# Side-chain swaps in a nanobody against RecX

A phenylalanine at the end of a helix, with an arginine and a lysine close by, was the landmark of this site on the regulatory protein RecX from Chloroflexota. The sequence used may represent a single domain of the protein.

Target sequence: MAAAYAAAFLRFMQEITALTRQKRNPDRVNVFLDGEFAFGLAEISAARLRVGQSVSPDDIAVLQQEDTLEKAKQSAFRYISYRPRSIAEVERNLRGKSYDELVITQVVTRLQELQLLDDLSFTQFWVEQRETFKPRSALALRQELMQKGVARDIIDEALADVDETAVAHKAAAMRVNRWQHLPEDQFRKKMGGYLQRRGFNYAVIREITDELWENLSHDH

Starting nanobody (VHH): DVQLVESGGGLVQAGGSLRLSCAASGFTIGDYDMYWGRQAPGKGREWVSGINEGVGGTAYASSVKGRFTISRDNAKNTLYLQMNNLKPEDTALYYCAKGDILEPDELYWGQGTQVTVSS

Co-folded model of the target and the binder:
Amino acid sequence: MAAAYAAAFLRFMQEITALTRQKRNPDRVNVFLDGEFAFGLAEISAARLRVGQSVSPDDIAVLQQEDTLEKAKQSAFRYISYRPRSIAEVERNLRGKSYDELVITQVVTRLQELQLLDDLSFTQFWVEQRETFKPRSALALRQELMQKGVARDIIDEALADVDETAVAHKAAAMRVNRWQHLPEDQFRKKMGGYLQRRGFNYAVIREITDELWENLSHDH
Amino acid sequence: DVQLVESGGGLVQAGGSLRLSCAASGFTIGDYDMYWGRQAPGKGREWVSGINEGVGGTAYASSVKGRFTISRDNAKNTLYLQMNNLKPEDTALYYCAKGDILEPDELYWGQGTQVTVSS
Repeated sequence: MAAAYAAAFLRFMQEITALTRQKRNPDRVNVFLDGEFAFGLAEISAARLRVGQSVSPDDIAVLQQEDTLEKAKQSAFRYISYRPRSIAEVERNLRGKSYDELVITQVVTRLQELQLLDDLSFTQFWVEQRETFKPRSALALRQELMQKGVARDIIDEALADVDETAVAHKAAAMRVNRWQHLPEDQFRKKMGGYLQRRGFNYAVIREITDELWENLSHDH
Repeated sequence: DVQLVESGGGLVQAGGSLRLSCAASGFTIGDYDMYWGRQAPGKGREWVSGINEGVGGTAYASSVKGRFTISRDNAKNTLYLQMNNLKPEDTALYYCAKGDILEPDELYWGQGTQVTVSS
């Protein structure tokens, strides 16, 4: 019994024979066990290992669980690098990559601790980008932000002082030169449809198009 | 169908200039918001600049503002990025994209052109 346990234990141990940095990803280290490639690890996890060290199957499982968490963190860092993200966006992204909920929670918590994930900052960024590139009605912005999982109180605060008519004028200014040569009925159809796709209601659309057409006909 | 083909990348000394081009086919470039993004080795892709549809209002990431200029030529259906006073940290694969910056998973991306800035 004792000799059989000792022999079984020894048969499950392997030796780290090399730790080599990956050429194309220097933050990753290839681990070799008993002379053969076994798995990759993040450099931070590999830094705790040494050539000649013995590892059990349980040690390998712990290392691979730690590597899964590190991969998920790096995936989330890349995801947020392009632009600020909402918490829900990061959760959905990681879930789509089949990470389990415990891993997702740990990553989200860590990003919040690092101040890299914050729905207030995300909302401010979103509103600013829309105003710069694609001015939209407050209702359309609210719907977009709700779909991104932002809390109602944050949305209400961000949209509290929006001047709907001023935003509609800004949107229209981006297109008026394209359609200013059209007859009135065609101008109204083009501008009206455009403002409708930006989420403005009929009353705002009518006010803007009436004002713009009056200005265009005076400038003939 | 829809294609975006970037060109104009290369090796340049710090302080130098390059002009990137993005030739578009399958759509009219002036009808869409267009963007430049870049991806440095080991990092995620980041937004660099955008030009909106219509009148062509522009915006820039703070790291490139004052040095880079986005433009387009609707007659040639081509987007440009003029890059001046290049720095080693500008080394990246540069992509153009069609779509909405706020929905980057739905952006249509080109294949990219490599820019390498040596010190």

Residues were numbered sequentially along each chain, with no antibody numbering scheme. All structures and outcomes were computed rather than measured, with each effect judged by comparing predicted interfaces. Every variant was built on the best design up to that point, called the baseline.

## V55W

Once V55W was introduced in CDR2, the nanobody was predicted to bind neither more tightly nor more weakly. Neither the starting design nor the variant could be placed on RecX with confidence, so there were no reliable contacts to explain why a much larger side chain made so little difference. Valine stayed.

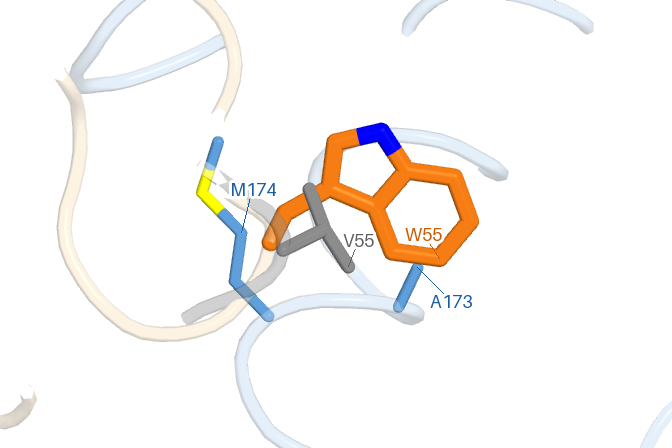
V55W near target A173 and M174, with the old binder laid onto the new pose, the old side chain in gray, the new one in orange and target residues in blue. In every panel, a dashed line is a polar contact in that particular model; the text follows the consensus of the predictions, so the two can differ.

## N52V

N52V, applied to the starting design, yielded a looser predicted binder. The swap replaced a CDR2 amide with a branched hydrocarbon whose side chain cannot form hydrogen bonds. That loss of polarity may have mattered, but the binding geometry was uncertain both before and after. The baseline kept N52.

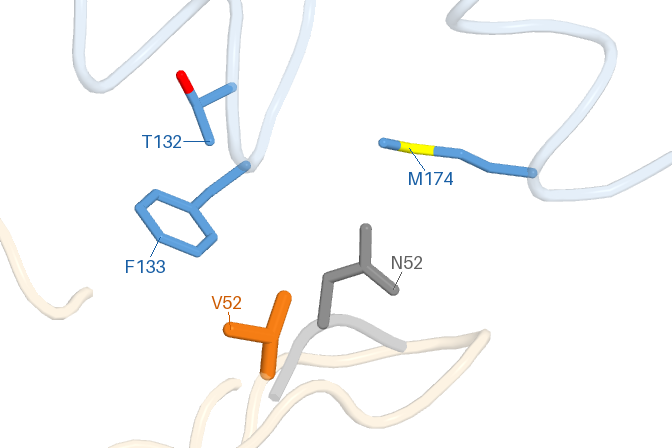
N52V shown with target T132, F133 and M174.

## V55A/D105I

V55A/D105I gave a nanobody expected to grip RecX about as firmly as the baseline did. One swap trimmed a CDR2 side chain, and the other replaced a CDR3 acid with a hydrophobic residue. The pose remained unsettled, and two harmless changes could not be told apart from two that cancelled. Neither was carried forward.

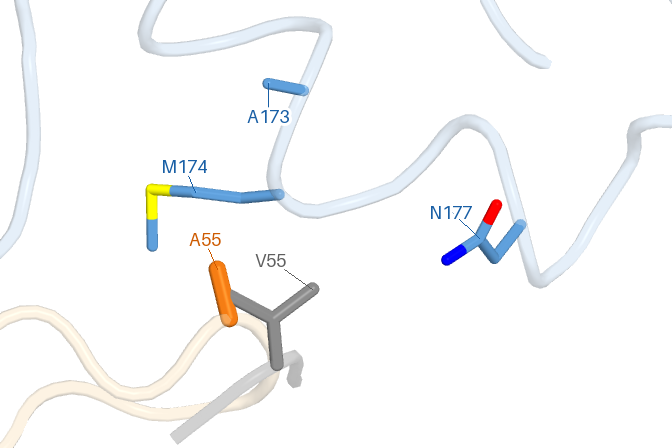
The V55A swap beside target A173, M174 and N177.

## L102F/L107A

The computed effect of L102F/L107A on binding was negative. Two CDR3 leucines changed together, one to an aromatic residue and the other to a much smaller alanine. Without a dependable pose, contacts offered no explanation, and the loss could not be assigned to either swap alone. The pair was dropped.

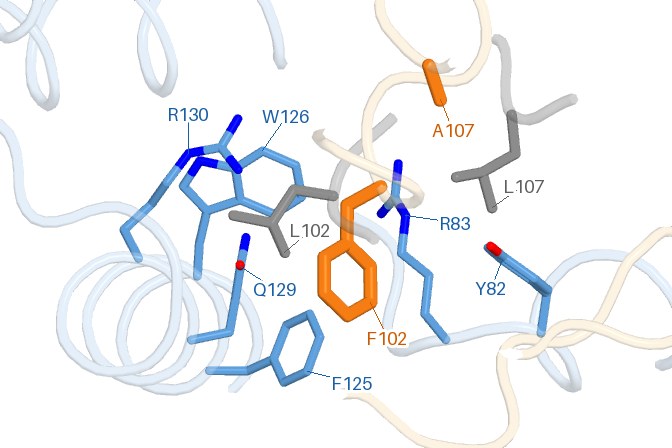
L102F/L107A with target Y82, R83, F125, W126, Q129 and R130.

## L102P

With L102P introduced, the predicted affinity fell. Proline removes a backbone NH and restricts the shapes a loop can adopt, so it may have constrained CDR3 unfavorably. This was an inference from general chemistry, since neither design docked convincingly. The starting sequence remained the baseline.

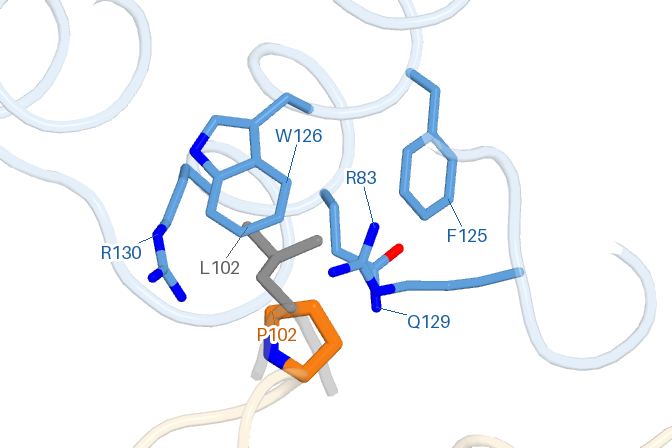
L102P near target R83, F125, W126, Q129 and R130.

## Y32S

Once Y32S was introduced in CDR1, the nanobody became a tighter binder in the prediction. The tyrosine version had no reliable placement, and the new serine made no consistent contact with RecX, so direct contacts did not explain the gain. Removing the bulky ring may have helped neighboring loop residues settle against the target. Y32S entered the baseline.

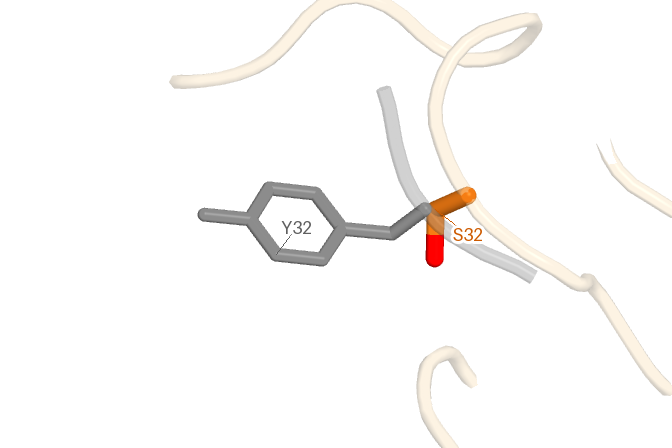
Y32S, with no target residue near enough to be drawn.

## L102F

L102F, applied to the Y32S baseline, yielded a far tighter predicted binder. In CDR3, leucine had rested against target F125, W126, Q129 and R130 while its backbone hydrogen-bonded to target R83. Phenylalanine kept that bond and most of the packing, exchanging target F125 for F133.

Elsewhere, binder D33 gained a salt bridge with target K134, and binder N52 came against target T132. Binder D100 lost its salt bridge with target R130, and binder I101 lost its packing against target Y82.

The larger side chain plausibly filled this aromatic patch better. The same swap had accompanied a predicted loss in L102F/L107A, but that variant also differed at positions 32 and 107, either of which could account for the contrast. L102F was carried forward.

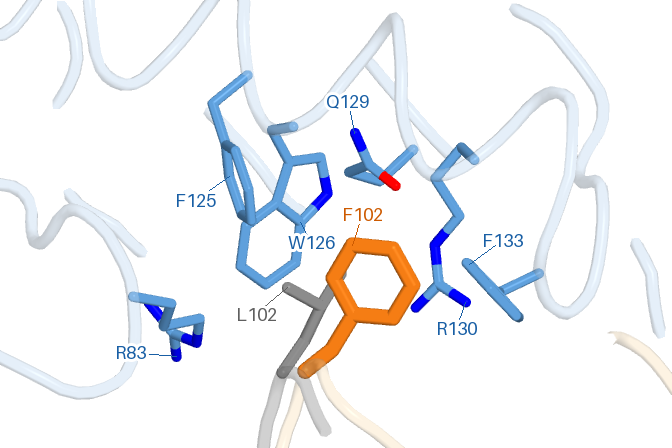
L102F among target R83, F125, W126, Q129, R130 and F133.

## D33N/P104E

D33N/P104E produced a nanobody modelled to grip RecX more firmly than the baseline. In CDR1, D33 had touched target F133 and formed a salt bridge with target K134. Asparagine gave up the bridge, kept the packing and added a hydrogen bond to the F133 backbone. In CDR3, P104 had lain against target Y82 and R83. Glutamate stayed against Y82 and formed salt bridges with target R83 and R85.

Target R178 also gained a salt bridge with binder E53, along with packing and a backbone hydrogen bond from binder D31. Meanwhile, binder N52 lost its packing on target T132, and binder F102 lost its hydrogen bond to target R83 and its contact with target F133.

An acid beside two arginines and an amide beside exposed backbone both made chemical sense, but neither swap was tested alone. Both joined the baseline.

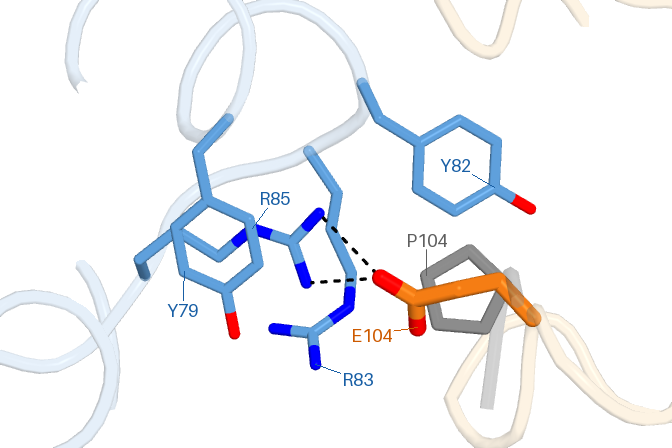
The P104E swap with target Y79, Y82, R83 and R85.

## F102M

The predicted effect of F102M on binding was neutral. Both CDR3 side chains nestled against target R83, F125, W126, Q129 and R130, and the methionine variant also made a backbone hydrogen bond to R83. A ring therefore seemed dispensable here. Phenylalanine and methionine can both reach farther than leucine, which may have been the useful property. The baseline retained F102.

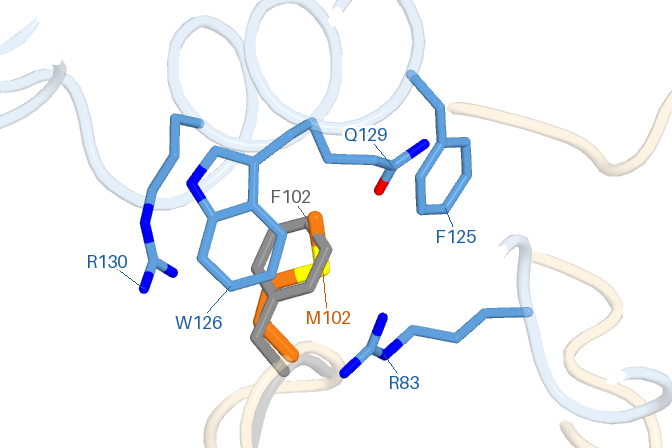
F102M against target R83, F125, W126, Q129 and R130.

## N33M

With N33M introduced in CDR1, the computed affinity fell sharply. Methionine still touched target F133 but could not reproduce the hydrogen bond from asparagine to that residue's backbone. Binder N52 picked up a bond to the same backbone, yet binder Y35 lost contact with F133, and binder D31 lost its packing and backbone hydrogen bond with target R178.

The short amide probably helped seat CDR1 in a way that the longer, nonpolar side chain could not. N33 was kept.

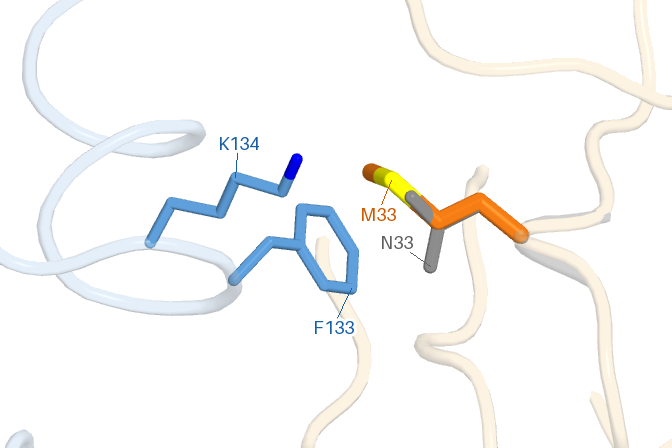
N33M beside target F133 and K134, with the old binder laid onto the new pose.

## A59F

Once A59F was introduced in CDR2, the nanobody became a weaker predicted binder. Alanine had touched only target F133, whereas phenylalanine also reached target E128 and Q129. The added contacts did not explain the decline, although a large ring may have crowded this spot or shielded those polar residues from water. Alanine stayed.

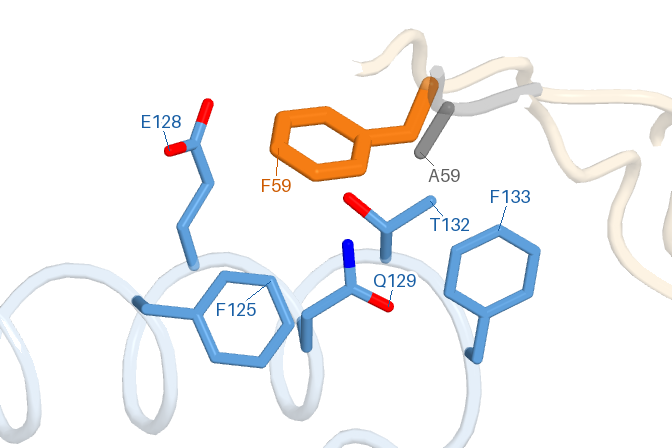
A59F with target F125, E128, Q129, T132 and F133.

## E53R

E53R, applied to the baseline, yielded a far looser binder in the model. The CDR2 glutamate had lain along target M174 and R175 and formed salt bridges with target R175 and R178. With arginine in its place, the nanobody could no longer be positioned confidently. Lost charge pairing, perhaps compounded by repulsion from the two target arginines, was the likely cause. The swap was discarded.

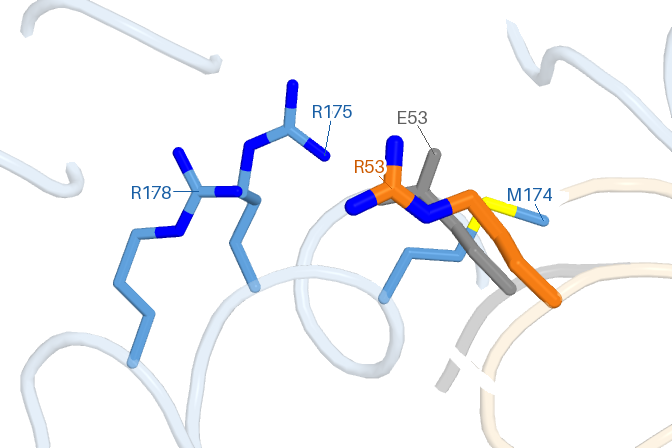
E53R near target M174, R175 and R178.

## T58Y

T58Y gave a variant predicted to hold RecX about as firmly as the baseline. Threonine at this CDR2 position only grazed target T132, and tyrosine did no more. The position appeared to lie at the rim of the interface, where extra bulk had little consequence. T58 was retained.

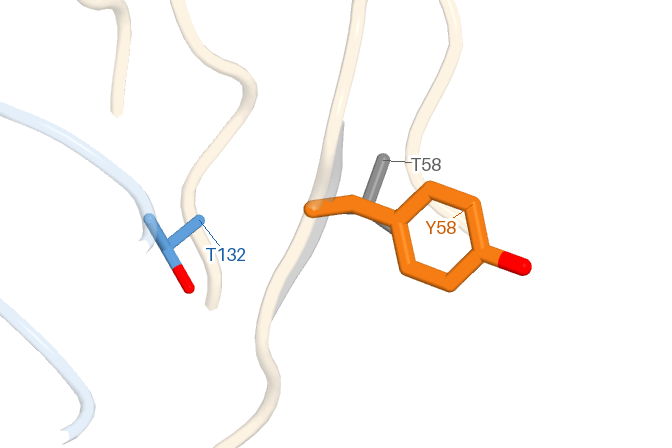
T58Y next to target T132.

## E53D/E104D

The modelled effect of E53D/E104D on binding was negative. Both swaps preserved the charge while shortening the side chain by one methylene. In CDR2, D53 kept the salt bridge with target R175 but lost the one with R178, as well as the packing on M174 and R175. In CDR3, D104 still paired with target R85 but no longer bridged to R83 or rested on Y82.

Binder L107 gained contact with target Y82, while binder D31 lost its backbone hydrogen bond to target R178 and binder F102 drew away from target R83. Glutamate's length seemed to let each acid span two arginines, though the cost could not be divided between the swaps. Both glutamates stayed.

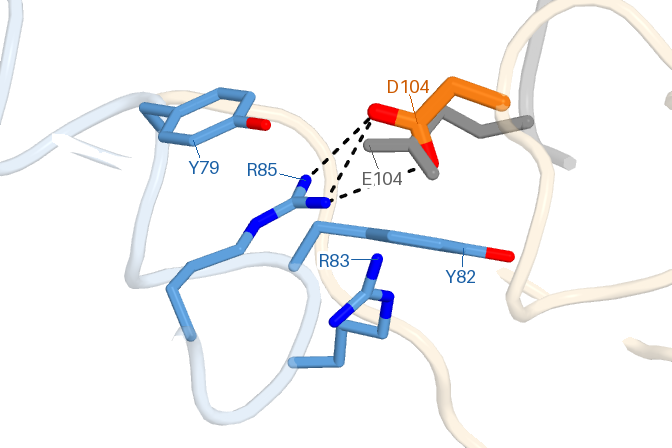
The E104D swap with target Y79, Y82, R83 and R85.

## E53W

With E53W introduced in CDR2, the expected affinity dropped steeply. Tryptophan preserved the packing against target M174 and R175 but could form neither of glutamate's salt bridges. Binder D31 also lost its salt bridge, packing and backbone hydrogen bond with target R178. A new salt bridge between binder K65 and target E128 did not compensate.

Together with E53R, this suggested that position 53 needed a negative charge and that covering the surface was not enough. E53 remained.

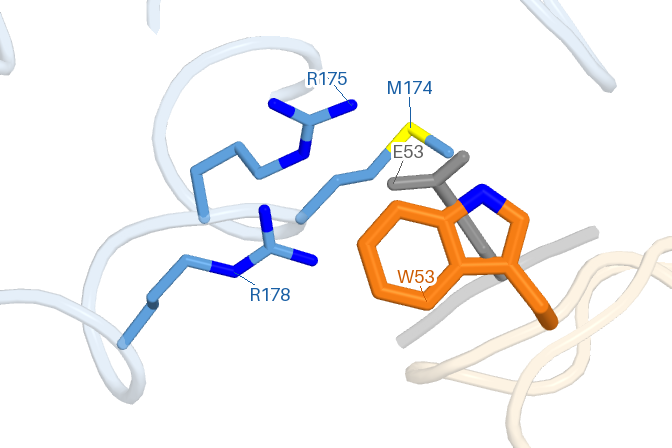
E53W against target M174, R175 and R178.

## The resulting design: Y32S/D33N/L102F/P104E

The best design overall carried Y32S/D33N/L102F/P104E. It was predicted to bind far better than the starting nanobody, and its interface was modelled with confidence.

Final sequence: DVQLVESGGGLVQAGGSLRLSCAASGFTIGDSNMYWGRQAPGKGREWVSGINEGVGGTAYASSVKGRFTISRDNAKNTLYLQMNNLKPEDTALYYCAKGDIFEEDELYWGQGTQVTVSS

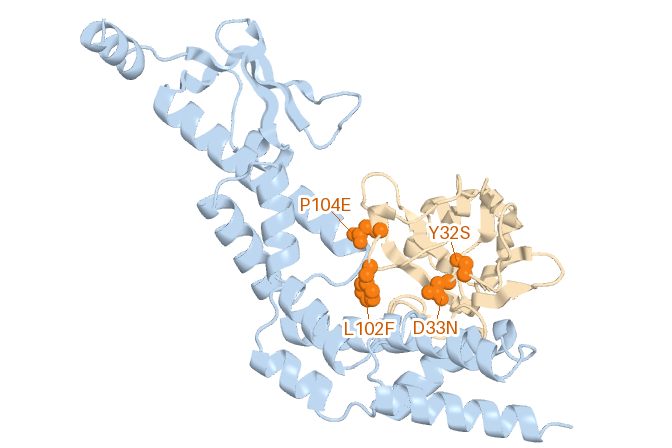
The whole final complex, with RecX in pale blue, the nanobody in pale orange and the side chains that differ from the start as orange spheres.

## What the predictions favored at this site

The predictions favored acids facing the target's basic residues. Binder E53 paired with target R175 and R178, and binder E104 with target R83 and R85. Binder D31 added a salt bridge to target R178, and binder D100 bridged to target R130 and K134 in the final model, although neither aspartate was varied.

At binder position 102, they favored a large hydrophobic side chain, phenylalanine or methionine, against the patch around target F125 and W126. In CDR1, they preferred serine to tyrosine at 32, and at 33 a short amide able to bond to the backbone of target F133. Binder Y35, N52 and A59 also surrounded F133, while binder I101 and framework residues R45, W47 and W109 engaged target Y82.

The changes to avoid, according to the predictions, were a positive or bulky neutral residue at 53, methionine at 33, a large ring at 59, and shortening both glutamates together. Valine at 52, proline at 102 and the L102F/L107A pair were also disfavored, though only on the uncertainly placed starting design. Extra bulk at 55 or 58 brought no predicted benefit.